The starting design was a 75-residue minibinder set against the radical SAM core domain of AdoMet-dependent heme synthase from Methanosarcina barkeri. Every structure and every effect on binding described here came from computational prediction, and none was measured.

Target sequence: TNAPRLIAWELTAGCNLNCVHCRGASTSSVPAGELTTDEAKHFIDEVASIGKPILILSGGEPLTRPDVFEIARYGTDAGLRVVLATNGTLLTPEIVEKLRAAGVQRLSVSIDGANAETHDNFRGMPGAFERTLAGIEVLRKADFPFQINTTVSKRNLEEITKTFELAKELGAVAYHVFFLVPTGRGDESDEVSPADYERILHWFYEMQKE

Starting binder sequence: MEKWFSSFRELNEYAQENFEELKEKAEKGEASPPFSKSSSDSSRDLTLVYEDSEGDELVYLVRISKRNKFSLKLI

Predicted starting complex, target first:
């Protein structure tokens, strides 16, 4: 049967940062309607019944949701490859071991600039870059594989090459780019032009050859 | 063009039944890249990525309601 290759799932709009361009429109005031733990497990059962897509647990910041480890474990027990996408700022050795116990074998950590100025402005919080790097160091010390994801916008467009080099220096096993989709708090003025989309996609294609 | 489904399986079947038509539109440049912020939809719960045998991708945005109903929007 044909199933999606990948499902990115925004578990919660809650987040510990205040990103200008957050996909989940993160706020302290989360709208009603987030799935309960049992409803989330039912969804995973439905997904597993049609195939085995990669399941990415995301949101605002999924680590702010207390049941995220239980949900991740349910997904891995159902035979899905589960990846957690995080801003990295809440990672501790205890959290990393809970993720390992849940069967998560890789994290996706967001870095949206090659330096604190760019990244912190993108994430709306001074100090976020340093906290994310500290979280990555926790992953490195735990020998826990991670990839780096960058959301591309006009704010960081000219730094993508430098951010890729940083990801390599940090020991990331992969580097992925995503384009800004202005839902929630995103500003349309930050969207890249179609020509810039094509230039960055071509660059990414060339880097994959290496 | 908002459609509602009572289960993920129904949504997946619909996406597959219409996959070739949407792939053809994307190849002609009629499907847009990432969804514009200006939409009236204030939430997005899932991003589904499908891949055909040729490696082409088609992306669907899906909203999940509290009662596990699914709303599919095409990009």
């Amino acid at each position: 049967t044909n199933a999606p290759r990948l499902i990115a799932w925004e578990l919660t709009a809650g987040c510990n940062l205040n990103c200008v361009h957050c996909r989940g429109a993160s706020t302290s005031s989360v709208p009603a309607g987030e799935l309960t733990t049992d409803e989330a497990k039912h969804f995973i059962d439905e997904v597993a019944s049609i195939g085995k897509p990669i399941l990415i647990l995301s949101g605002g910041e999924p680590l702010t949701r207390p049941d995220v480890f239980e949900i991740a474990r349910y997904g891995t027990d159902a035979g899905l490859r589960v990846v957690l996408a995080t801003n990295g700022t809440l990672l501790t050795p205890e959290i990393v071991e809970k993720l390992r116990a849940a069967g998560v074998q890789r994290l996706s950590v967001s870095i949206d600039g090659a330096n604190a100025e760019t990244h912190d402005n993108f994430r709306g919080m001074p100090g976020a870059f340093e906290r994310t790097l500290a979280g990555i160091e926790v992953l490195r010390k735990a020998d826990f594989p991670f990839q780096i994801n960058t959301t591309v916008s006009k704010r960081n467009l000219e730094e993508i090459t430098k951010t890729f080099e940083l990801a390599k220096e940090l020991g990331a096993v992969a580097y992925h780019v995503f384009f800004l989709v202005p839902t929630g708090r995103g500003d349309e003025s930050d969207e890249v032009s179609p020509a810039d989309y094509e230039r960055i996609l071509h660059w990414f294609y060339e880097m994959q050859k290496e | 063009m908002e459609k509602w489904f009572s289960s993920f399986r129904e949504l997946n079947e619909y996406a597959q039944e219409n996959f070739e038509e949407l792939k053809e539109k994307a190849e002609k440049g009629e499907a847009s890249p990432p969804f514009s912020k200006s939409s009236s939809d204030s939430s997005r719960d899932l991003t589904l990525v499908y891949e055909d045998s040729e490696g082409d991708e088609l992306v669907y945005l899906v909203r999940i309601s509290k009662r596990n109903k699914f709303s599919l929007k095409l990009i």

The binder's second strand paired with the target's Arg5–Glu10 strand through backbone hydrogen bonds. Alongside it, Phe8 of the binder's first helix sat among target Ile7, Phe43, Glu46, Val47 and Ile50. Binder Tyr50 met the target's N-terminal loop, while binder Lys66 reached target Glu39.

The first variant carried Tyr50→Ile in the binder's second strand, where tyrosine had rested on target Ala3 and Pro4. On this prediction, the substitution would make binding weaker. The binder shifted, Ile50 touched target Asn2 instead, and binder Lys66 lost its salt bridge. A short, branched side chain probably could not replace a ring lying against proline.

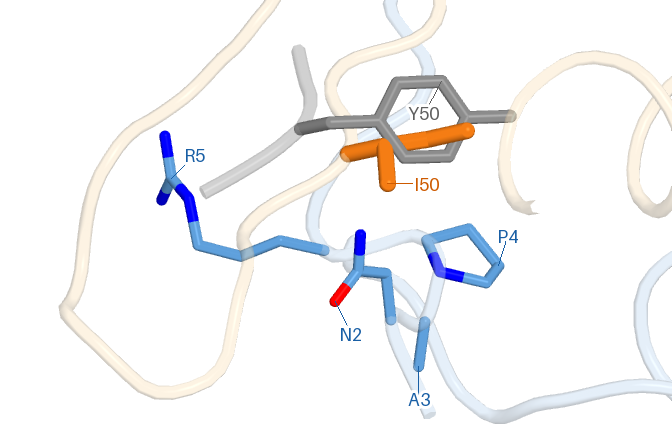
Tyr50→Ile near target Asn2, Ala3, Pro4 and Arg5, with the old side chain gray, the new one orange and target residues blue. Throughout, dashed lines are the polar contacts of just the one model drawn; only those that persist from model to model count as bonds in the text.

Arg44→Met in the second strand came with Phe70→Val in the fourth. The arginine had grazed target Glu10, and the phenylalanine had leaned on target Phe43. Per the modelling, the pair appeared neutral. In a shifted pose, Met44 lay against target Glu10, Leu11, Thr12 and Glu34, and Val70 against Leu35 and Glu39. This packing may have offset the loss of the aromatic contact and of binder Glu51's salt bridge to target Arg5.

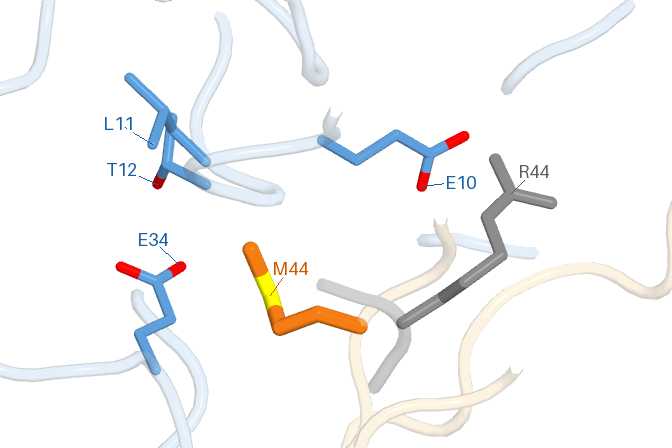
Arg44→Met beside target Glu10, Leu11, Thr12 and Glu34, with the old binder overlaid on the new pose.

Two loop substitutions followed, Lys37→Glu and Lys66→Arg. Lys37 had no lasting contact, whereas Lys66 touched target Gly33, hydrogen-bonded to the Glu34 backbone and formed a salt bridge with Glu39. Predicted binding stayed put. Glu37 remained free, and Arg66 kept the salt bridge while exchanging the hydrogen bond for broader packing, apparently an even trade.

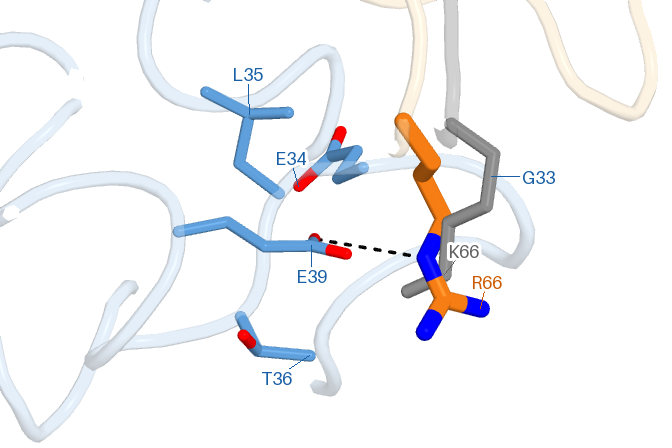
Lys66→Arg beside target Gly33 to Thr36 and Glu39.

Tyr50→Leu again replaced the ring that covered target Ala3 and Pro4. Carrying it, the binder was predicted to bind less well than the incumbent, still the starting design. Leu50 reached only Pro4, and new backbone hydrogen bonds from a binder loop to target Phe179 did not compensate. Hydrophobicity alone seemed insufficient here.

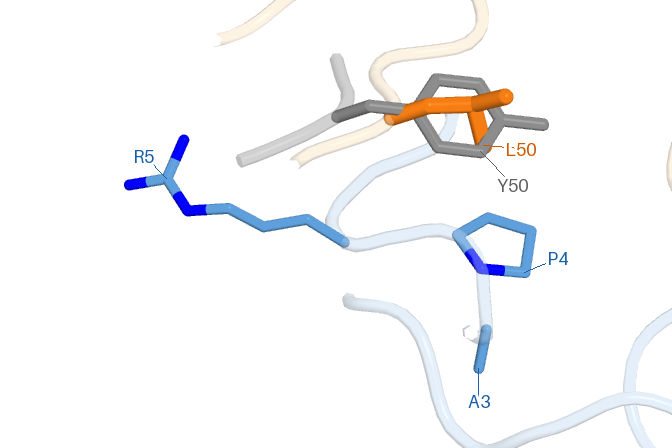
Tyr50→Leu beside target Ala3, Pro4 and Arg5.

Lys37→Glu and Ser38→Ala changed neighbouring loop residues, neither in regular contact with the target. On this prediction, they would make binding no different. Glu37 just brushed target Thr183, Ala38 stayed clear, and binder Glu51 lost its salt bridge to target Arg5. Both loop positions were probably too peripheral to matter much.

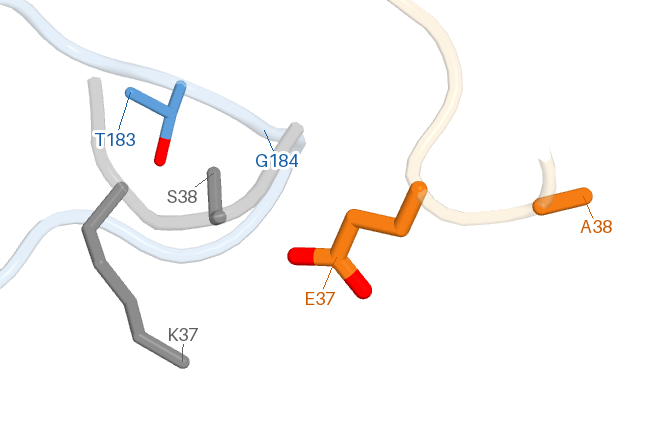
Lys37→Glu and Ser38→Ala near target Thr183 and Gly184, with the old binder overlaid on the new pose.

Tyr50→Arg was combined with Lys66→Arg, altering both the ring on target Ala3 and Pro4 and the partner of target Glu39. Per the calculation, this appeared to compromise binding. The binder moved, and Arg50 hydrogen-bonded to the backbone of target Asn2 without reproducing tyrosine's packing, while Arg66 held the salt bridge. Given the earlier Tyr50 substitutions, the missing ring was the likelier cause.

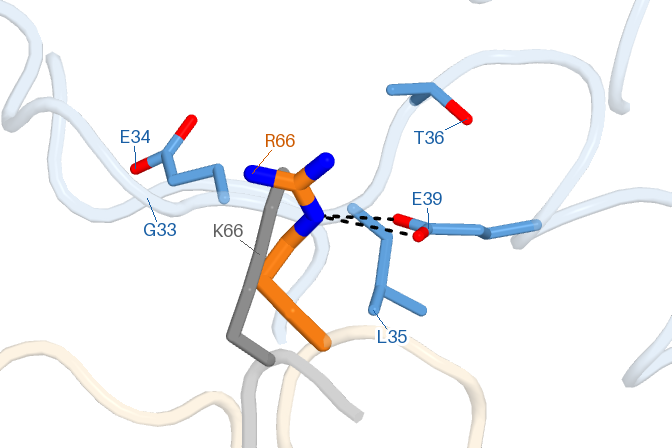
Lys66→Arg with target Gly33, Glu34, Leu35, Thr36 and Glu39.

Lys37→Glu next came with Arg67→Gly, at two loop positions that had made no persistent contact. Predicted binding went up, and this variant became the incumbent. Glu37 still touched nothing, but the Gly67 backbone hydrogen-bonded to target Glu39, binder Asn68 bonded to that glutamate's backbone, and binder Phe8 reached target Pro4. Glycine allows backbone angles that other residues disfavor and may have let the loop settle against the target helix, although this pair alone could not apportion the credit.

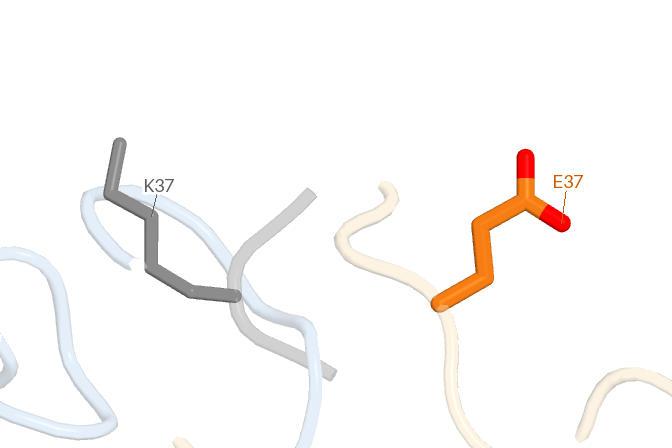
Lys37→Glu, with the old binder overlaid on the new pose and no target residue near enough to draw.

On that background came Pro33→Met and Asn68→Lys. The loop proline had skimmed target Val181, while the fourth-strand asparagine had bonded to the backbone of target Glu39 and rested on His42. Carrying both, the binder was impaired in modelled binding relative to the incumbent. The pose changed and neither new residue held a contact. Losing asparagine's short hydrogen-bonding side chain was a plausible cause, though the proline change could have contributed.

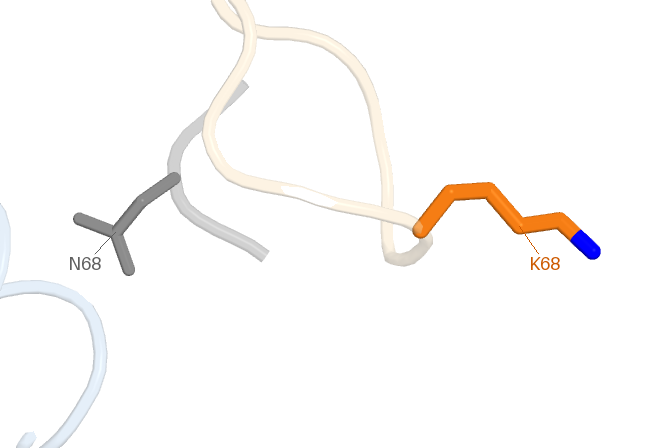
Asn68→Lys, with the old binder overlaid on the new pose and no target residue within drawing range.

Pro33→Trp and Lys66→Tyr put aromatics in place of the proline near target Val181 and the lysine paired with target Glu39. On this prediction, they would make binding far weaker. Neither ring engaged the target, the binder shifted, and binder Gly67 and Phe8 lost their backbone hydrogen bonds. Removing the positive charge beside Glu39 may have released the loop, but the two effects were not separated.

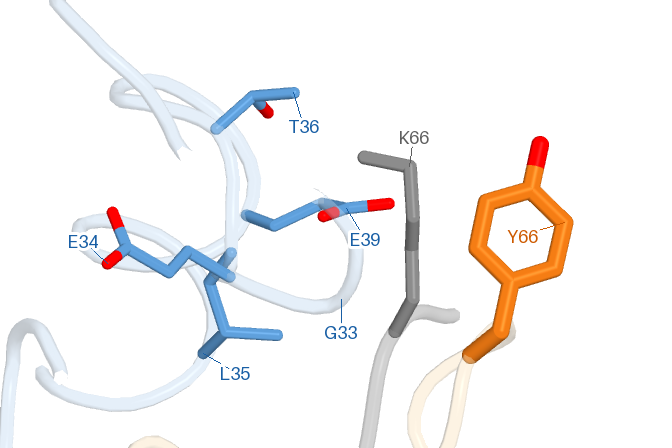
Lys66→Tyr near target Gly33 to Thr36 and Glu39.

Phe8→Asn was paired with Leu61→Phe. Phe8 had nestled among target Pro4, Ile7, Phe43, Glu46, Val47 and Ile50, while Leu61, in the binder's third strand, lay off the interface. Per the modelling, the pair appeared to compromise binding severely. No reliable placement of the binder emerged. A small polar amide was probably a poor filler for that largely hydrophobic pocket, and added bulk at position 61 might also have disturbed the fold.

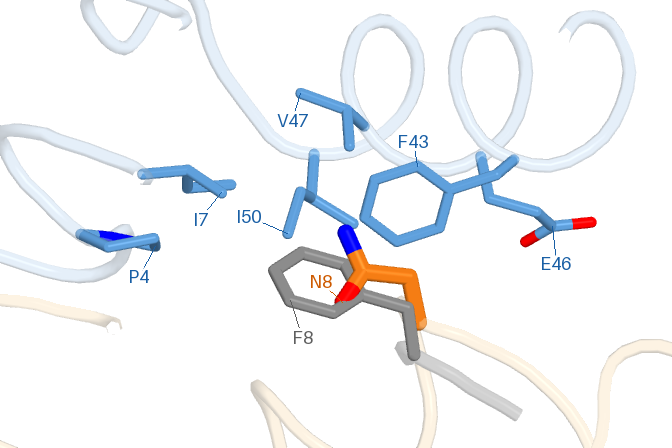
Phe8→Asn with target Pro4, Ile7, Phe43, Glu46, Val47 and Ile50.

Thr47→Ala trimmed a second-strand residue whose backbone paired with target Ala8. Computed binding stayed put, and threonine was retained. Ala47 made the same pairing, suggesting that this position contributed chiefly through its main chain.

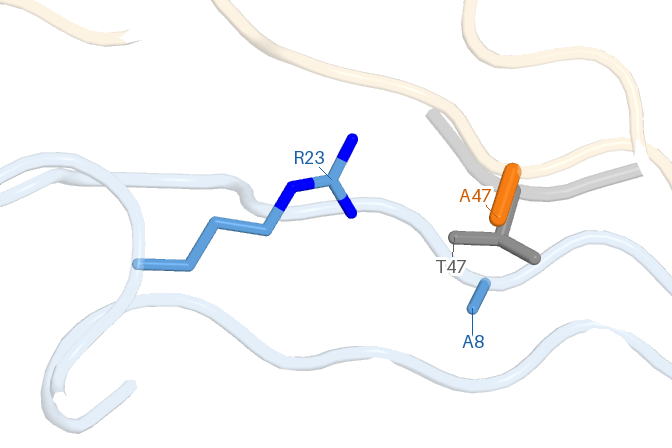
Thr47→Ala beside target Ala8 and Arg23.

Gly67→His replaced the loop glycine whose backbone bonded to target Glu39. Carrying histidine, the binder was expected to bind more weakly than the incumbent. That bond disappeared, along with binder Asn68's hold on target Glu39 and His42 and binder Phe8's contact with target Pro4. Like the original arginine, histidine seemed to disfavor the loop shape that glycine allowed.

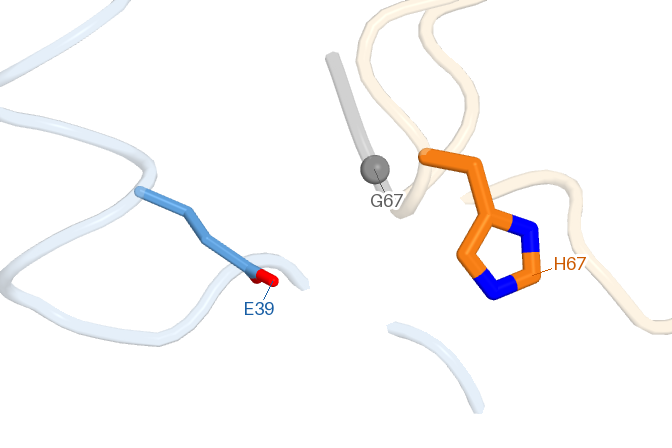
Gly67→His near target Glu39.

Val49→Trp came with Ile64→Val. In the second strand, Val49 had paired with the backbone of target Arg5 and Leu6 and leaned on Leu6; in the third, Ile64 had touched target Leu35 and Phe43. On this prediction, the pair would make binding much weaker. The binder could not be placed with confidence. Tryptophan may have crowded the strand pairing, or the shorter valine may have left a gap.

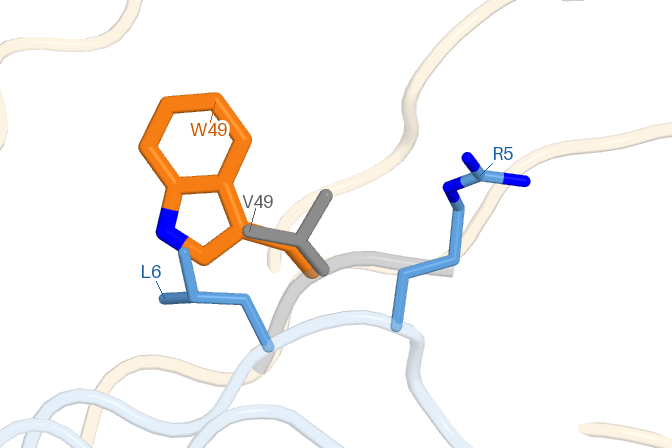
Val49→Trp with target Arg5 and Leu6.

Phe8→Asp changed only the residue seated between target Ile7 and the helix bearing Phe43, Val47 and Ile50. Per the calculation, it appeared to compromise binding greatly, leaving no trustworthy pose. Aspartate would bring a negative charge among hydrocarbons and close to target Glu46. As with asparagine, losing the large nonpolar ring was the likely problem.

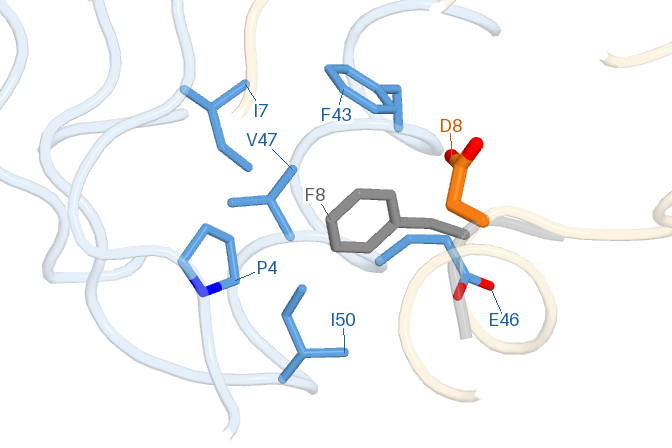
Phe8→Asp with target Pro4, Ile7, Phe43, Glu46, Val47 and Ile50.

Ser7→Tyr and Pro33→Val altered loop residues that had only brushed target Glu46 and Val181, respectively. Predicted binding went down sharply. Tyr7 still grazed Glu46 and Val33 held no contact, while binder Phe8 lost target Pro4 and binder Phe70 gained target Glu46. These small changes did not explain so large a drop.

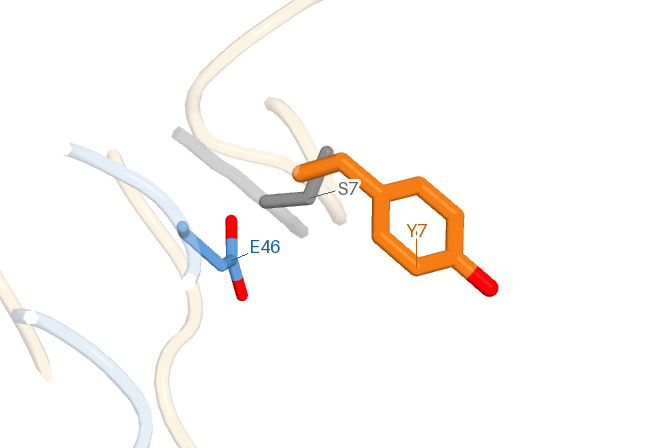
Ser7→Tyr near target Glu46.

Lys66→Arg was then made alone, replacing the lysine that contacted target Gly33, Glu34 and Glu39. Carrying it, the binder was improved in predicted binding over the incumbent, and the substitution was kept. Arg66 gave up the hydrogen bond to Glu34 but preserved the salt bridge, and both it and binder Asn68 now packed against Glu39. The same substitution had appeared neutral alongside Lys37→Glu when position 67 was still arginine, so its benefit probably depended on the glycine-containing loop.

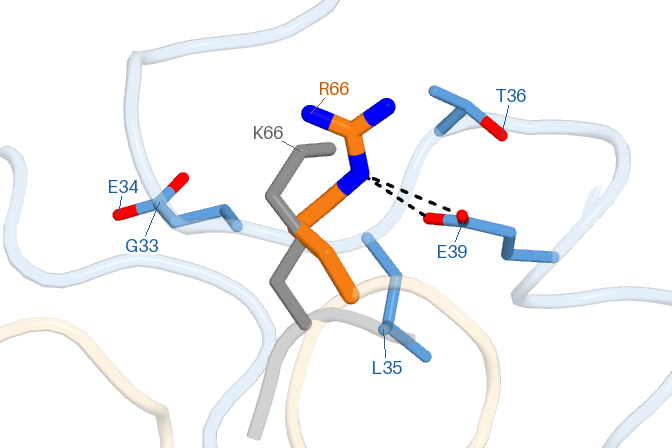
Lys66→Arg beside target Gly33 to Thr36 and Glu39.

That variant was the best overall, combining Lys37→Glu, Lys66→Arg and Arg67→Gly. It had a confidently modelled interface and was predicted to bind far better than the starting design. Only Gly67 distinguished it from the neutral variant carrying Lys37→Glu and Lys66→Arg, which singled out the glycine's contribution in that setting.

Final binder sequence: MEKWFSSFRELNEYAQENFEELKEKAEKGEASPPFSESSSDSSRDLTLVYEDSEGDELVYLVRISRGNKFSLKLI

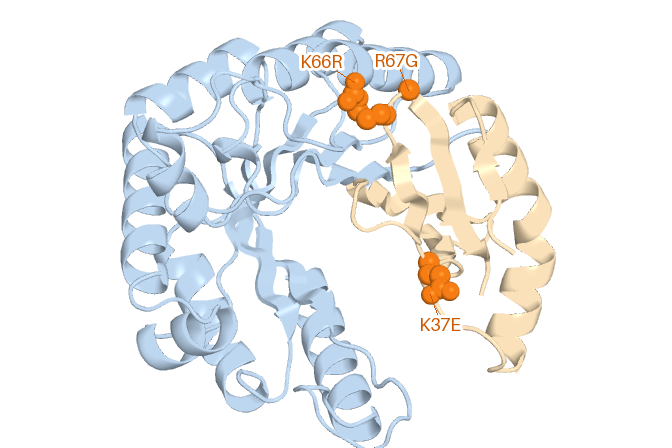
The final complex, with the target pale blue, the binder pale orange and side chains that differ from the start as orange spheres.

The predictions favored a binder that extended the target's Arg5–Glu10 strand and covered the adjacent hydrophobic surface. At binder position 8 they favored a large nonpolar ring, with Leu46, Leu48 and Ile64 packing nearby. At position 50, tyrosine against target Ala3 and Pro4 fared better than aliphatic or charged replacements. Around target Glu39, the preferred binder arrangement was arginine at 66 for the salt bridge, glycine at 67 for a close backbone approach, and asparagine at 68 for hydrogen bonding. Binder positions 37, 38 and 47 tolerated the changes tried.

The predictions argued against a small polar or acidic residue at binder position 8, losing the ring at 50, and replacing Gly67. Tryptophan at 49, valine at 64, tyrosine at 7 or 66, phenylalanine at 61, lysine at 68 and every replacement tried for Pro33 also accompanied weaker predicted binding, but only in paired substitutions, so their individual costs remained uncertain.